# Fitting a Nanobody to the Loops and Strands of Desulfoferrodoxin

Loops and strands on bacterial desulfoferrodoxin form a site where aliphatic side chains lie among carboxylates, histidines and exposed peptide groups. The chemical problem is to cover the nonpolar surfaces while compensating the polar groups for the water they lose. All structures and binding effects described here were predicted by computation, not measured in a laboratory.

Target sequence: MEKVVFYRCIHCGNIVEMVNSSGVNVVCCGENMTALVPNTTDASTEKHVPVVEVKDGTVSVKVGSAEHPMTEEHYIQWICLVTDKGVYRRNLKPLSKPEVQFALKDEKPLEVYAYCNLHGLWKADC

Starting nanobody (124 residues): QVQLQESGGGLVQAGGSLRLSCAASGRTSSKYHMGWFRQAPGKEREFVAAIEPIEGDTYDADSVKGRFAISRDNAKNTVYLQMNSLKPEDTAVYYCAAYAQGGVSRSESGVGYWGQGTQVTVSS

The two are predicted to dock like this:
Amino acid sequence: MEKVVFYRCIHCGNIVEMVNSSGVNVVCCGENMTALVPNTTDASTEKHVPVVEVKDGTVSVKVGSAEHPMTEEHYIQWICLVTDKGVYRRNLKPLSKPEVQFALKDEKPLEVYAYCNLHGLWKADC
Amino acid sequence: QVQLQESGGGLVQAGGSLRLSCAASGRTSSKYHMGWFRQAPGKEREFVAAIEPIEGDTYDADSVKGRFAISRDNAKNTVYLQMNSLKPEDTAVYYCAAYAQGGVSRSESGVGYWGQGTQVTVSS
Repeated sequence: MEKVVFYRCIHCGNIVEMVNSSGVNVVCCGENMTALVPNTTDASTEKHVPVVEVKDGTVSVKVGSAEHPMTEEHYIQWICLVTDKGVYRRNLKPLSKPEVQFALKDEKPLEVYAYCNLHGLWKADC
Repeated sequence: QVQLQESGGGLVQAGGSLRLSCAASGRTSSKYHMGWFRQAPGKEREFVAAIEPIEGDTYDADSVKGRFAISRDNAKNTVYLQMNSLKPEDTAVYYCAAYAQGGVSRSESGVGYWGQGTQVTVSS
């Protein structure tokens, strides 16, 4: 599985995933985007680190062991599952639960990312 | 690039107060996660306080809790550090910081941009 890297623009908040890297920096709003390093911001780990359960090919994710807020101003924007064969992203909306399920066939789940609009990128291994 | 300009540093007597300002320039800078760090002579730079955008939640180092208050005026793209009950050990260069990771951090490794720093000297 290829290494997954997300980049963010400090100015506008654009987030991109580098699908293929040429070694050239991605520019947004006039300067290089910042590679996101998961689990490095100061916020509650129990509300941000994804909790992952794998059963019968279903990967169930909730964020986190204590439920994260899902208000219009503060929410988990998306959850991303990385497997040995692919990368799958589920977008979340405010006022929904910070939970998602992925159904896999002949794939091994490796890691899960969650992005909080106020507290950055968070990761758990499967 | 984000440009950060600190002001308001100076000499103050122990027990006194001082208010630092950090003007941020750039596009929609009101969305930045902002903070203050300080570096005393011969010591490593340390976290002082940080503020989130939007709802404005704040984080303070234990050494300044109850004495310093960070705040933000989004209309002016300016972050403030109100410093009360100052002690000689608060003497340091104070740096404004903007975080690039989409969240605040007590570690300076999460800082994307630094100001030039402003000297605060607290005399006994």

Residues are numbered sequentially along each chain, not by an antibody scheme. Substitutions were always made in the best nanobody so far, called the working design, and were carried forward only if the prediction improved.

## 1. Arg27Phe/Ser105His

Arg27 in CDR1 rested against target Cys29, while Ser105 in CDR3 grazed target Thr40, Thr41 and Asp42. After Arg27Phe/Ser105His, the predicted affinity was much lower. No reliable binding geometry emerged, so contacts could not show which new ring was responsible.

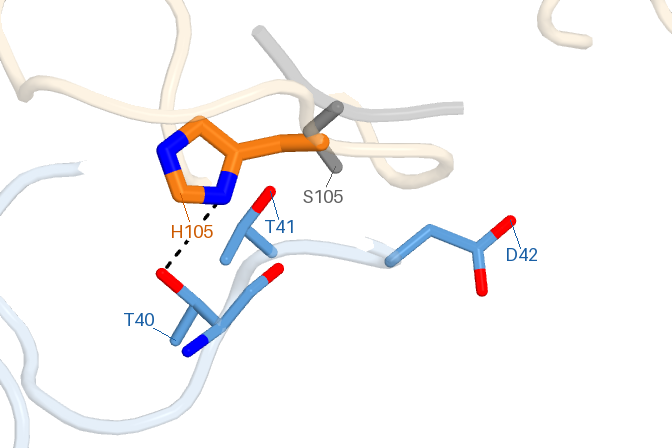
Ser105His is shown near target Thr40, Thr41 and Asp42, with the old side chain gray, the new one orange and target residues blue. Only one of the repeated predictions is pictured each time, with dashes for its possible hydrogen bonds; the text counts only contacts that most of the models share.

## 2. Gln101Gly/Gly102Asp

In CDR3, Gln101 hydrogen-bonded to the backbone of target Ala35 and Val37 and lay against Leu36. Gly102 bonded backbone to backbone with target His119 and Gly120. The modelled interaction suffered greatly, and the nanobody could not be placed with confidence. Removing the glutamine amide and crowding the glycine position were both plausible causes.

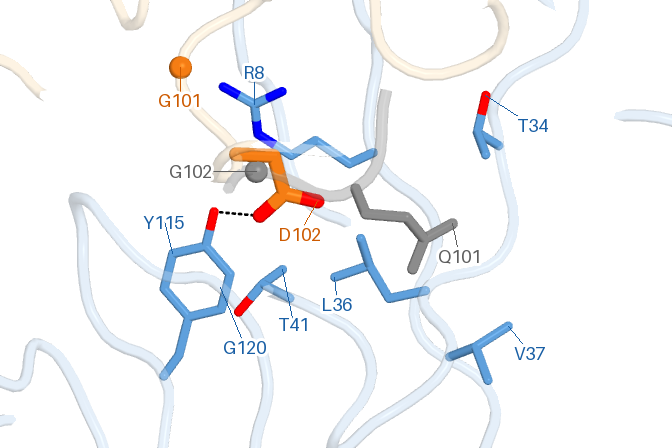
Gln101Gly/Gly102Asp is shown with target Arg8, Leu36, Val37 and Gly120.

## 3. Arg27Tyr/Tyr32Ser/Tyr113Phe

In CDR1, Arg27 touched target Cys29, and Tyr32 covered target Ile10 and His11, hydrogen-bonding to the latter. Tyr113 in CDR3 contacted target Ile10 and hydrogen-bonded to Glu31. Together, the substitutions strengthened predicted binding, and this became the working design.

Tyr27 now lay against target Ile10, which Ser32 only brushed, and Phe113 met target Ile10 and Glu31 without the hydrogen bond. The nanobody gained a bond from its Gly26 backbone to target His11 and packing between His33 and target Leu118, but lost the bond from its Gln1 backbone to target Glu31. Shrinking residue 32 may have made room for Tyr27.

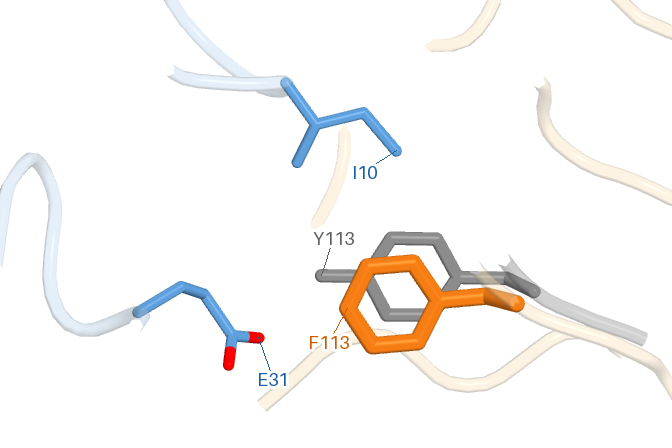
Tyr113Phe is shown beside target Ile10 and Glu31.

## 4. Tyr27Leu/Gly103Arg

Tyr27 covered target Ile10, and Gly103 in CDR3 skimmed target Thr41, Leu118 and His119. After these substitutions, the computed affinity was far lower. The complex was uncertain, but arginine may have been too bulky for the space that glycine occupied.

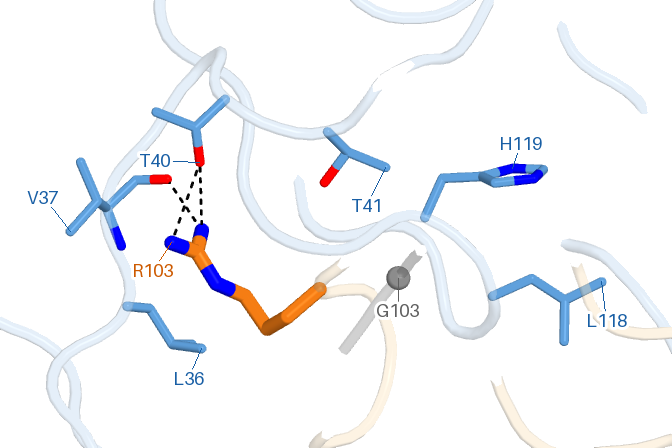
Gly103Arg is shown among target Thr40, Thr41, Leu118 and His119.

## 5. His33Ile/Phe113Tyr

His33 in CDR1 lay against target Leu118 and hydrogen-bonded to its backbone, while Phe113 touched target Ile10 and Glu31. The predicted interaction suffered severely, leaving no dependable structure. Because the starting complex had accommodated Tyr113, the likelier cause was isoleucine, whose side chain cannot form hydrogen bonds.

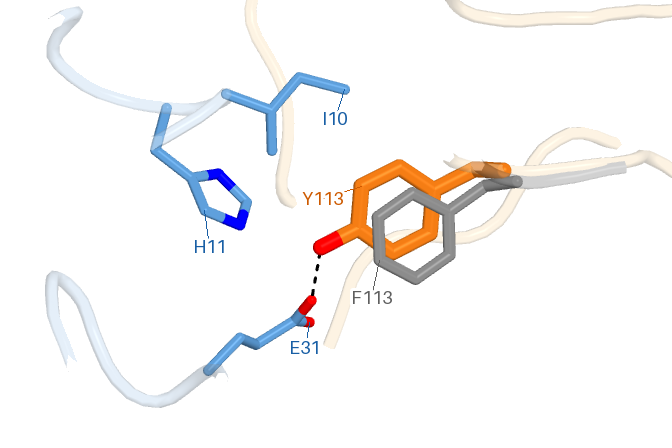
Phe113Tyr is shown with target Ile10, His11 and Glu31.

## 6. Gln101Gly/Gly110Gln

Gln101 engaged the target from Ala35 to Val37, whereas Gly110, also in CDR3, had no consistent partner. The pair greatly weakened modelled binding.

Gly101 made only faint contacts, although Gln110 bonded to the backbone of target Ala35 and touched Val37. Nanobody Val2 and Ala100 gained contacts, while Gly26 and Glu55 lost theirs. A glutamine reaching in from elsewhere apparently could not replace Gln101.

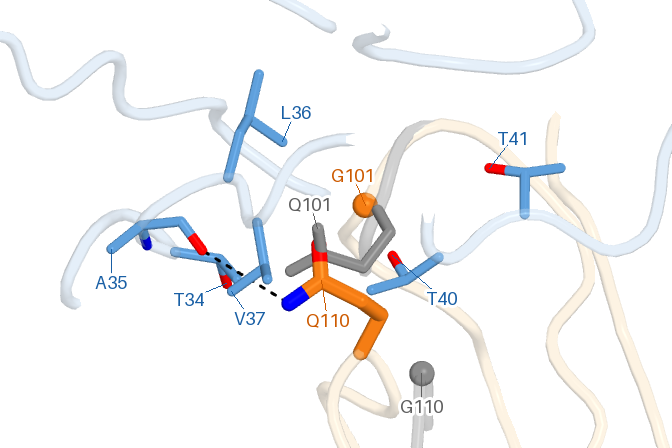
Gln101Gly/Gly110Gln is shown alongside target Ala35, Leu36 and Val37.

## 7. Tyr59Leu/Ser105Trp

Tyr59 in CDR2 lightly touched target His119, and Ser105 bordered target Thr40 to Asp42. After the substitutions, the expected affinity was much lower. No trustworthy complex was available to explain this, though tryptophan may have crowded the target loop.

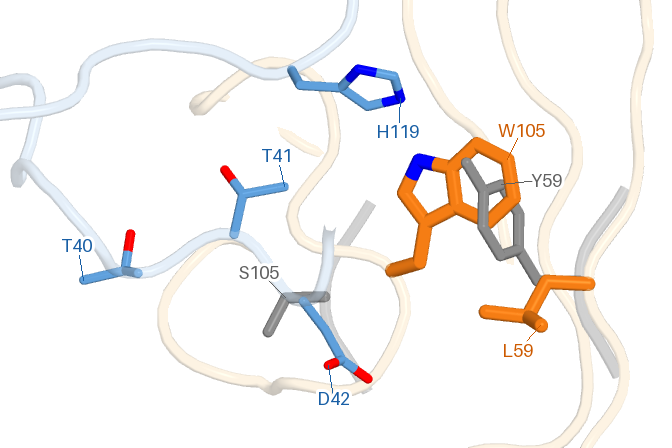
Tyr59Leu/Ser105Trp is shown with target Thr40, Thr41, Asp42 and His119.

## 8. Tyr27Gly/Gly103Asn

Tyr27 rested on target Ile10, and Gly103 passed near target Thr41, Leu118 and His119. The computed interaction suffered heavily, and the binding orientation was unresolved. As in design 4, loss of the ring could not be separated from added bulk at position 103.

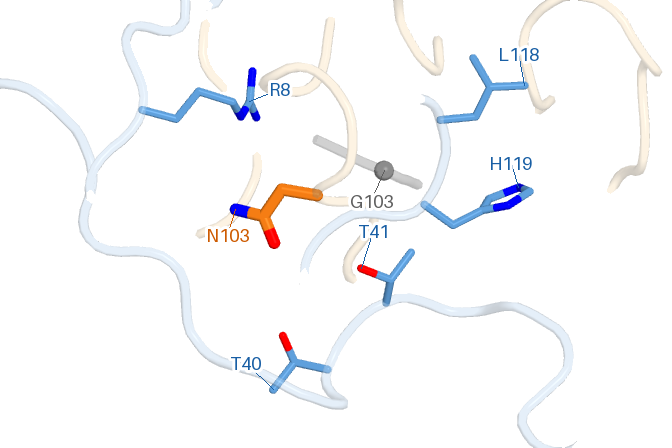
Gly103Asn is shown near target Thr41, Leu118 and His119.

## 9. Tyr27Arg/Ser32Tyr/Ser105Thr

Tyr27 and, marginally, Ser32 contacted target Ile10, while Ser105 grazed target Thr40 to Asp42. Restoring the original CDR1 and adding Ser105Thr sharply weakened predicted binding.

Tyr32 regained its packing with target Ile10 and its bond to His11, but Arg27 scarcely reached target His11 and Cys29. Thr105 met target Thr41 and Tyr59 met target Asp42, while nanobody Gly26 and Glu55 lost their contacts. This suggested that Tyr27 with Ser32 suited the site better, although threonine may have shared the blame.

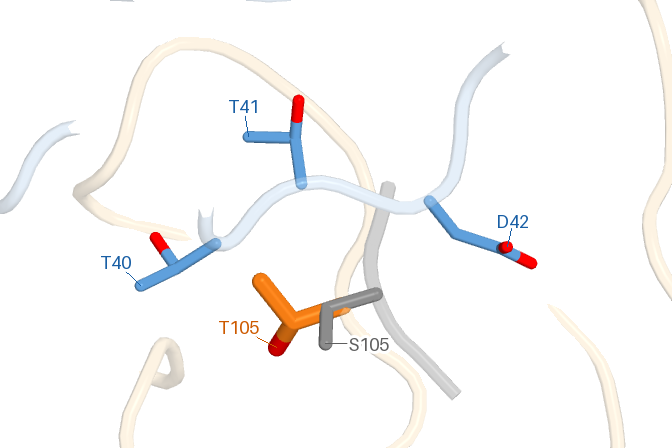
Ser105Thr is shown beside target Thr40, Thr41 and Asp42.

## 10. Tyr27Arg/Arg106Leu

Tyr27 touched target Ile10, and Arg106 in CDR3 held target Asp42 through packing, a salt bridge and a backbone hydrogen bond. After both were replaced, the modelled affinity was far lower, with no credible geometry. Leucine cannot pair with a carboxylate, which probably added to any cost of losing the tyrosine.

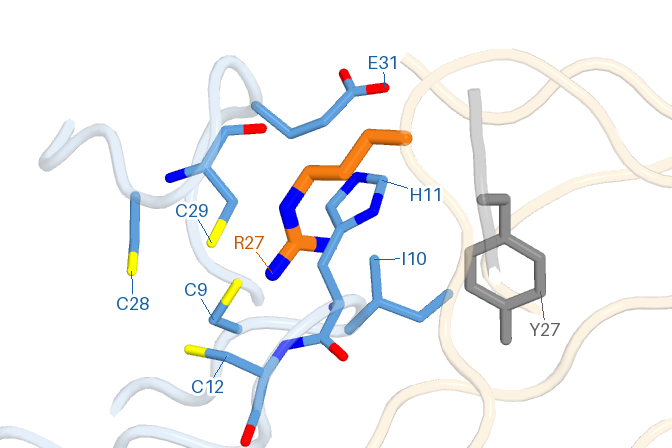
Tyr27Arg, overlaid on the working design's pose, is shown near target Ile10, His11 and Cys29.

## 11. Tyr59Ile/Phe113Lys

Tyr59 brushed target His119, and Phe113 lay against target Ile10 and Glu31. The predicted interaction benefited, and the variant became the working design.

Lys113 kept the contact with target Ile10 and formed a salt bridge with Glu31, whereas Ile59 only grazed target Asp42. Nanobody Gln1, Val2 and Ala100 gained packing with target Glu31, His11 and Ile10, respectively, and His33 lost its packing with target Leu118. Lysine's hydrocarbon stem and charged tip plausibly suited this mixed patch, though its effect was not isolated.

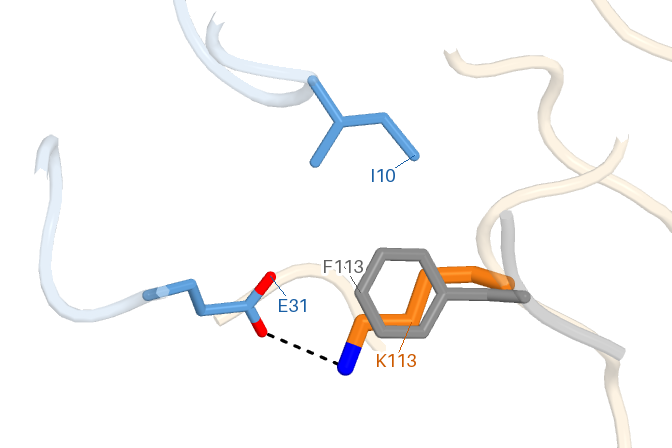
Phe113Lys is shown with target Ile10 and Glu31.

## 12. Gln101Pro/Gly112Thr

Gln101 bonded to the backbone of target Ala35 and Val37, and Gly112 in CDR3 skimmed target Ile10. The substitutions greatly weakened computed binding and gave no reliable complex. Proline lacks glutamine's side-chain amide and may also have distorted the loop.

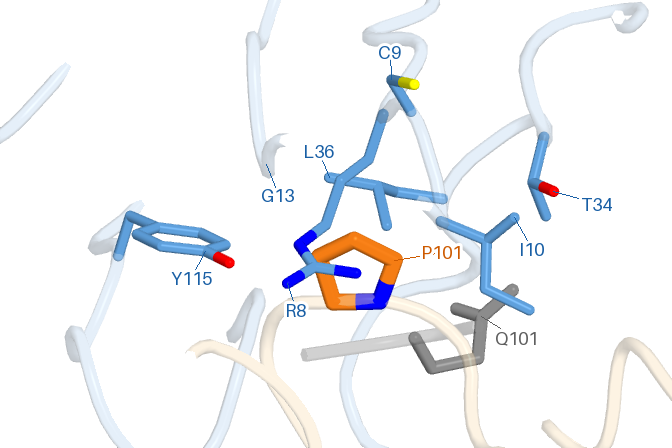
Gln101Pro, overlaid on the working design's pose, is shown near target Arg8, Thr34 and Leu36.

## 13. Ala100Glu/Arg106Met

Ala100 in CDR3 sat against target Ile10 and Thr34, and Arg106 paired with target Asp42. After the substitutions, the predicted affinity was much lower, and the nanobody's placement was uncertain. Removing the salt bridge and putting a carboxylate in a small packing position could each have been costly.

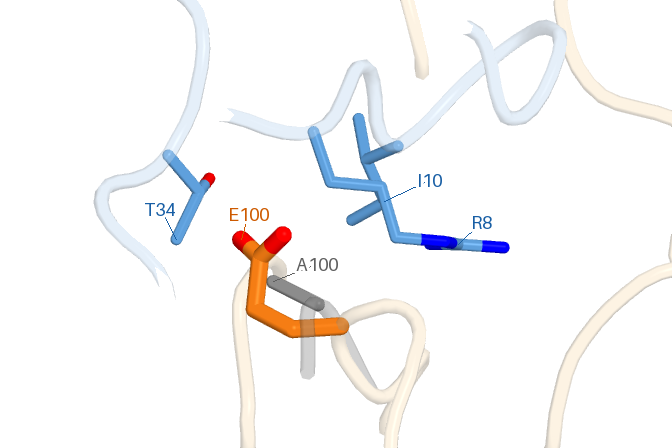
Ala100Glu, overlaid on the working design's pose, is shown with target Arg8, Ile10 and Thr34.

## 14. Gly103Lys/Val104Glu

Gly103 grazed target Thr41, Leu118 and His119, while its neighbour Val104 shared a main-chain hydrogen bond with target Asp42. The modelled interaction suffered greatly. Without a dependable structure, crowding by lysine and repulsion between glutamate and target Asp42 remained conjectures.

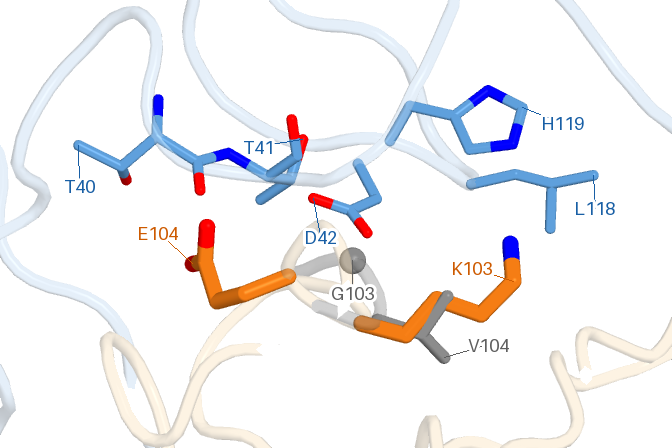
Gly103Lys/Val104Glu, overlaid on the working design's pose, is shown near target Thr41, Asp42, Leu118 and His119.

## 15. Val104Thr/Gly112Leu

Val104 bonded through its backbone to target Asp42, and Gly112 lay just within reach of target Ile10. The pair severely weakened predicted binding, leaving the interface undefined. Since threonine resembles valine in shape, replacing the flexible glycine was perhaps the larger disturbance.

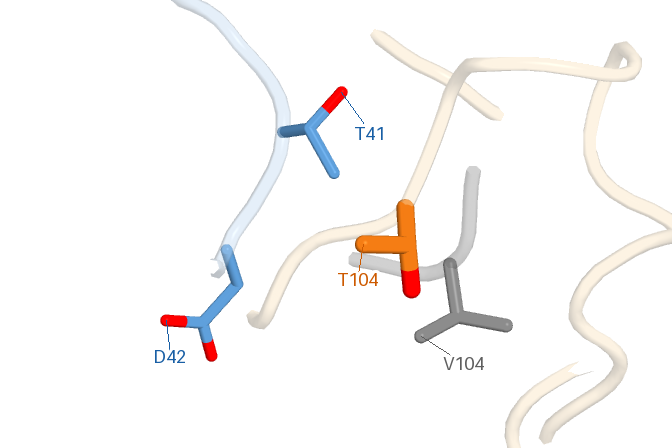
Val104Thr is shown beside target Thr41 and Asp42.

## 16. Tyr99Phe/Lys113His

Tyr99 in CDR3 brushed target Arg8 and Ile10, while Lys113 touched target Ile10 and formed a salt bridge with Glu31. After the substitutions, the computed affinity was higher, and this became the working design.

His113 lay against target Ile10 and hydrogen-bonded to Glu31, and Phe99 only skimmed target Ile10. His33 regained packing with target Leu118 and Val104 settled against target Asp42, while framework Gln1 and Val2 lost contacts. A salt bridge at position 113 thus seemed dispensable, but the contacts did not reveal which substitution helped.

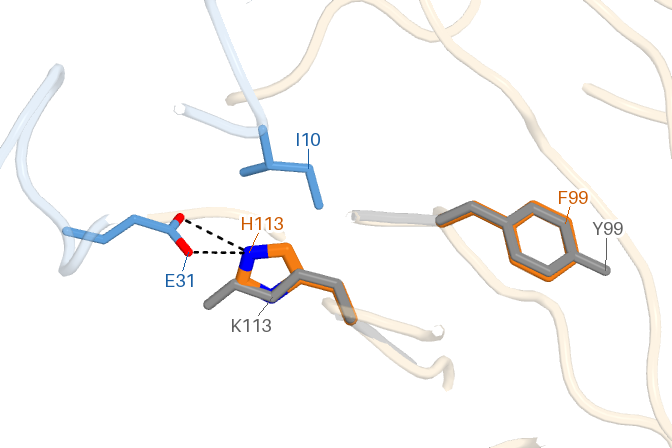
Tyr99Phe/Lys113His is shown with target Ile10 and Glu31.

## 17. Ala98Ile/Gly102Leu

Ala98 in CDR3 scarcely touched target Ile10, and Gly102 paired with the backbone of target His119 and Gly120. The predicted interaction suffered heavily, and no convincing complex formed. As in design 2, a side chain at position 102 may have held the two backbones apart.

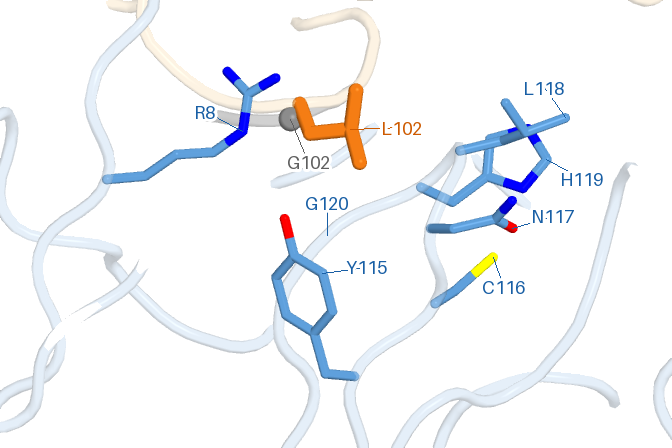
Gly102Leu is shown among target Arg8, Tyr115, His119 and Gly120.

## What the target wants from a binder

Design 16 was the best overall, with predicted binding far better than that of the starting nanobody. It carried Arg27Tyr/Tyr32Ser/Tyr59Ile/Tyr99Phe/Tyr113His, and its interface was modelled with confidence.

Final sequence: QVQLQESGGGLVQAGGSLRLSCAASGYTSSKSHMGWFRQAPGKEREFVAAIEPIEGDTIDADSVKGRFAISRDNAKNTVYLQMNSLKPEDTAVYYCAAFAQGGVSRSESGVGHWGQGTQVTVSS

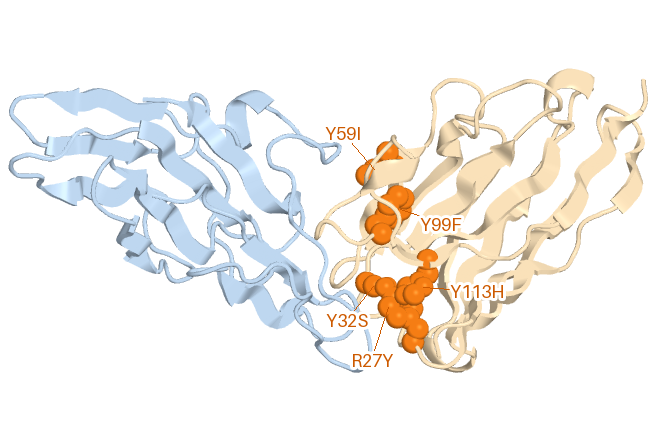
The whole final complex is shown with the target pale blue, the nanobody pale orange and the side chains that differ from the start as orange spheres.

The predictions favored a CDR3 that hydrogen-bonded to the target's backbone: glutamine at 101 for target Ala35 and Val37, glycine at 102 for target His119 and Gly120, and the Val104 main chain for target Asp42. Around these they favored small residues at 100, 103, 105 and 112, and a positive Arg106 facing target Asp42. His33 supplied both a hydrogen bond and packing at target Leu118. In CDR2, Pro53 and Ile54 covered that same leucine and Glu52 bonded to target His119, although these positions were never varied.

The gains came in designs that remodelled the surroundings of target Ile10. There the predictions favored tyrosine at 27 with a small residue at 32, and a side chain at 113, such as histidine or lysine, able to touch the isoleucine while offering target Glu31 a polar partner.

Because substitutions always came in groups, these preferences remain inferences. On that basis, the predictions argued against enlarging the interfacial CDR3 glycines, placing acidic residues at 100, 102 or 104, and removing the polar side chains of His33, Gln101 or Arg106.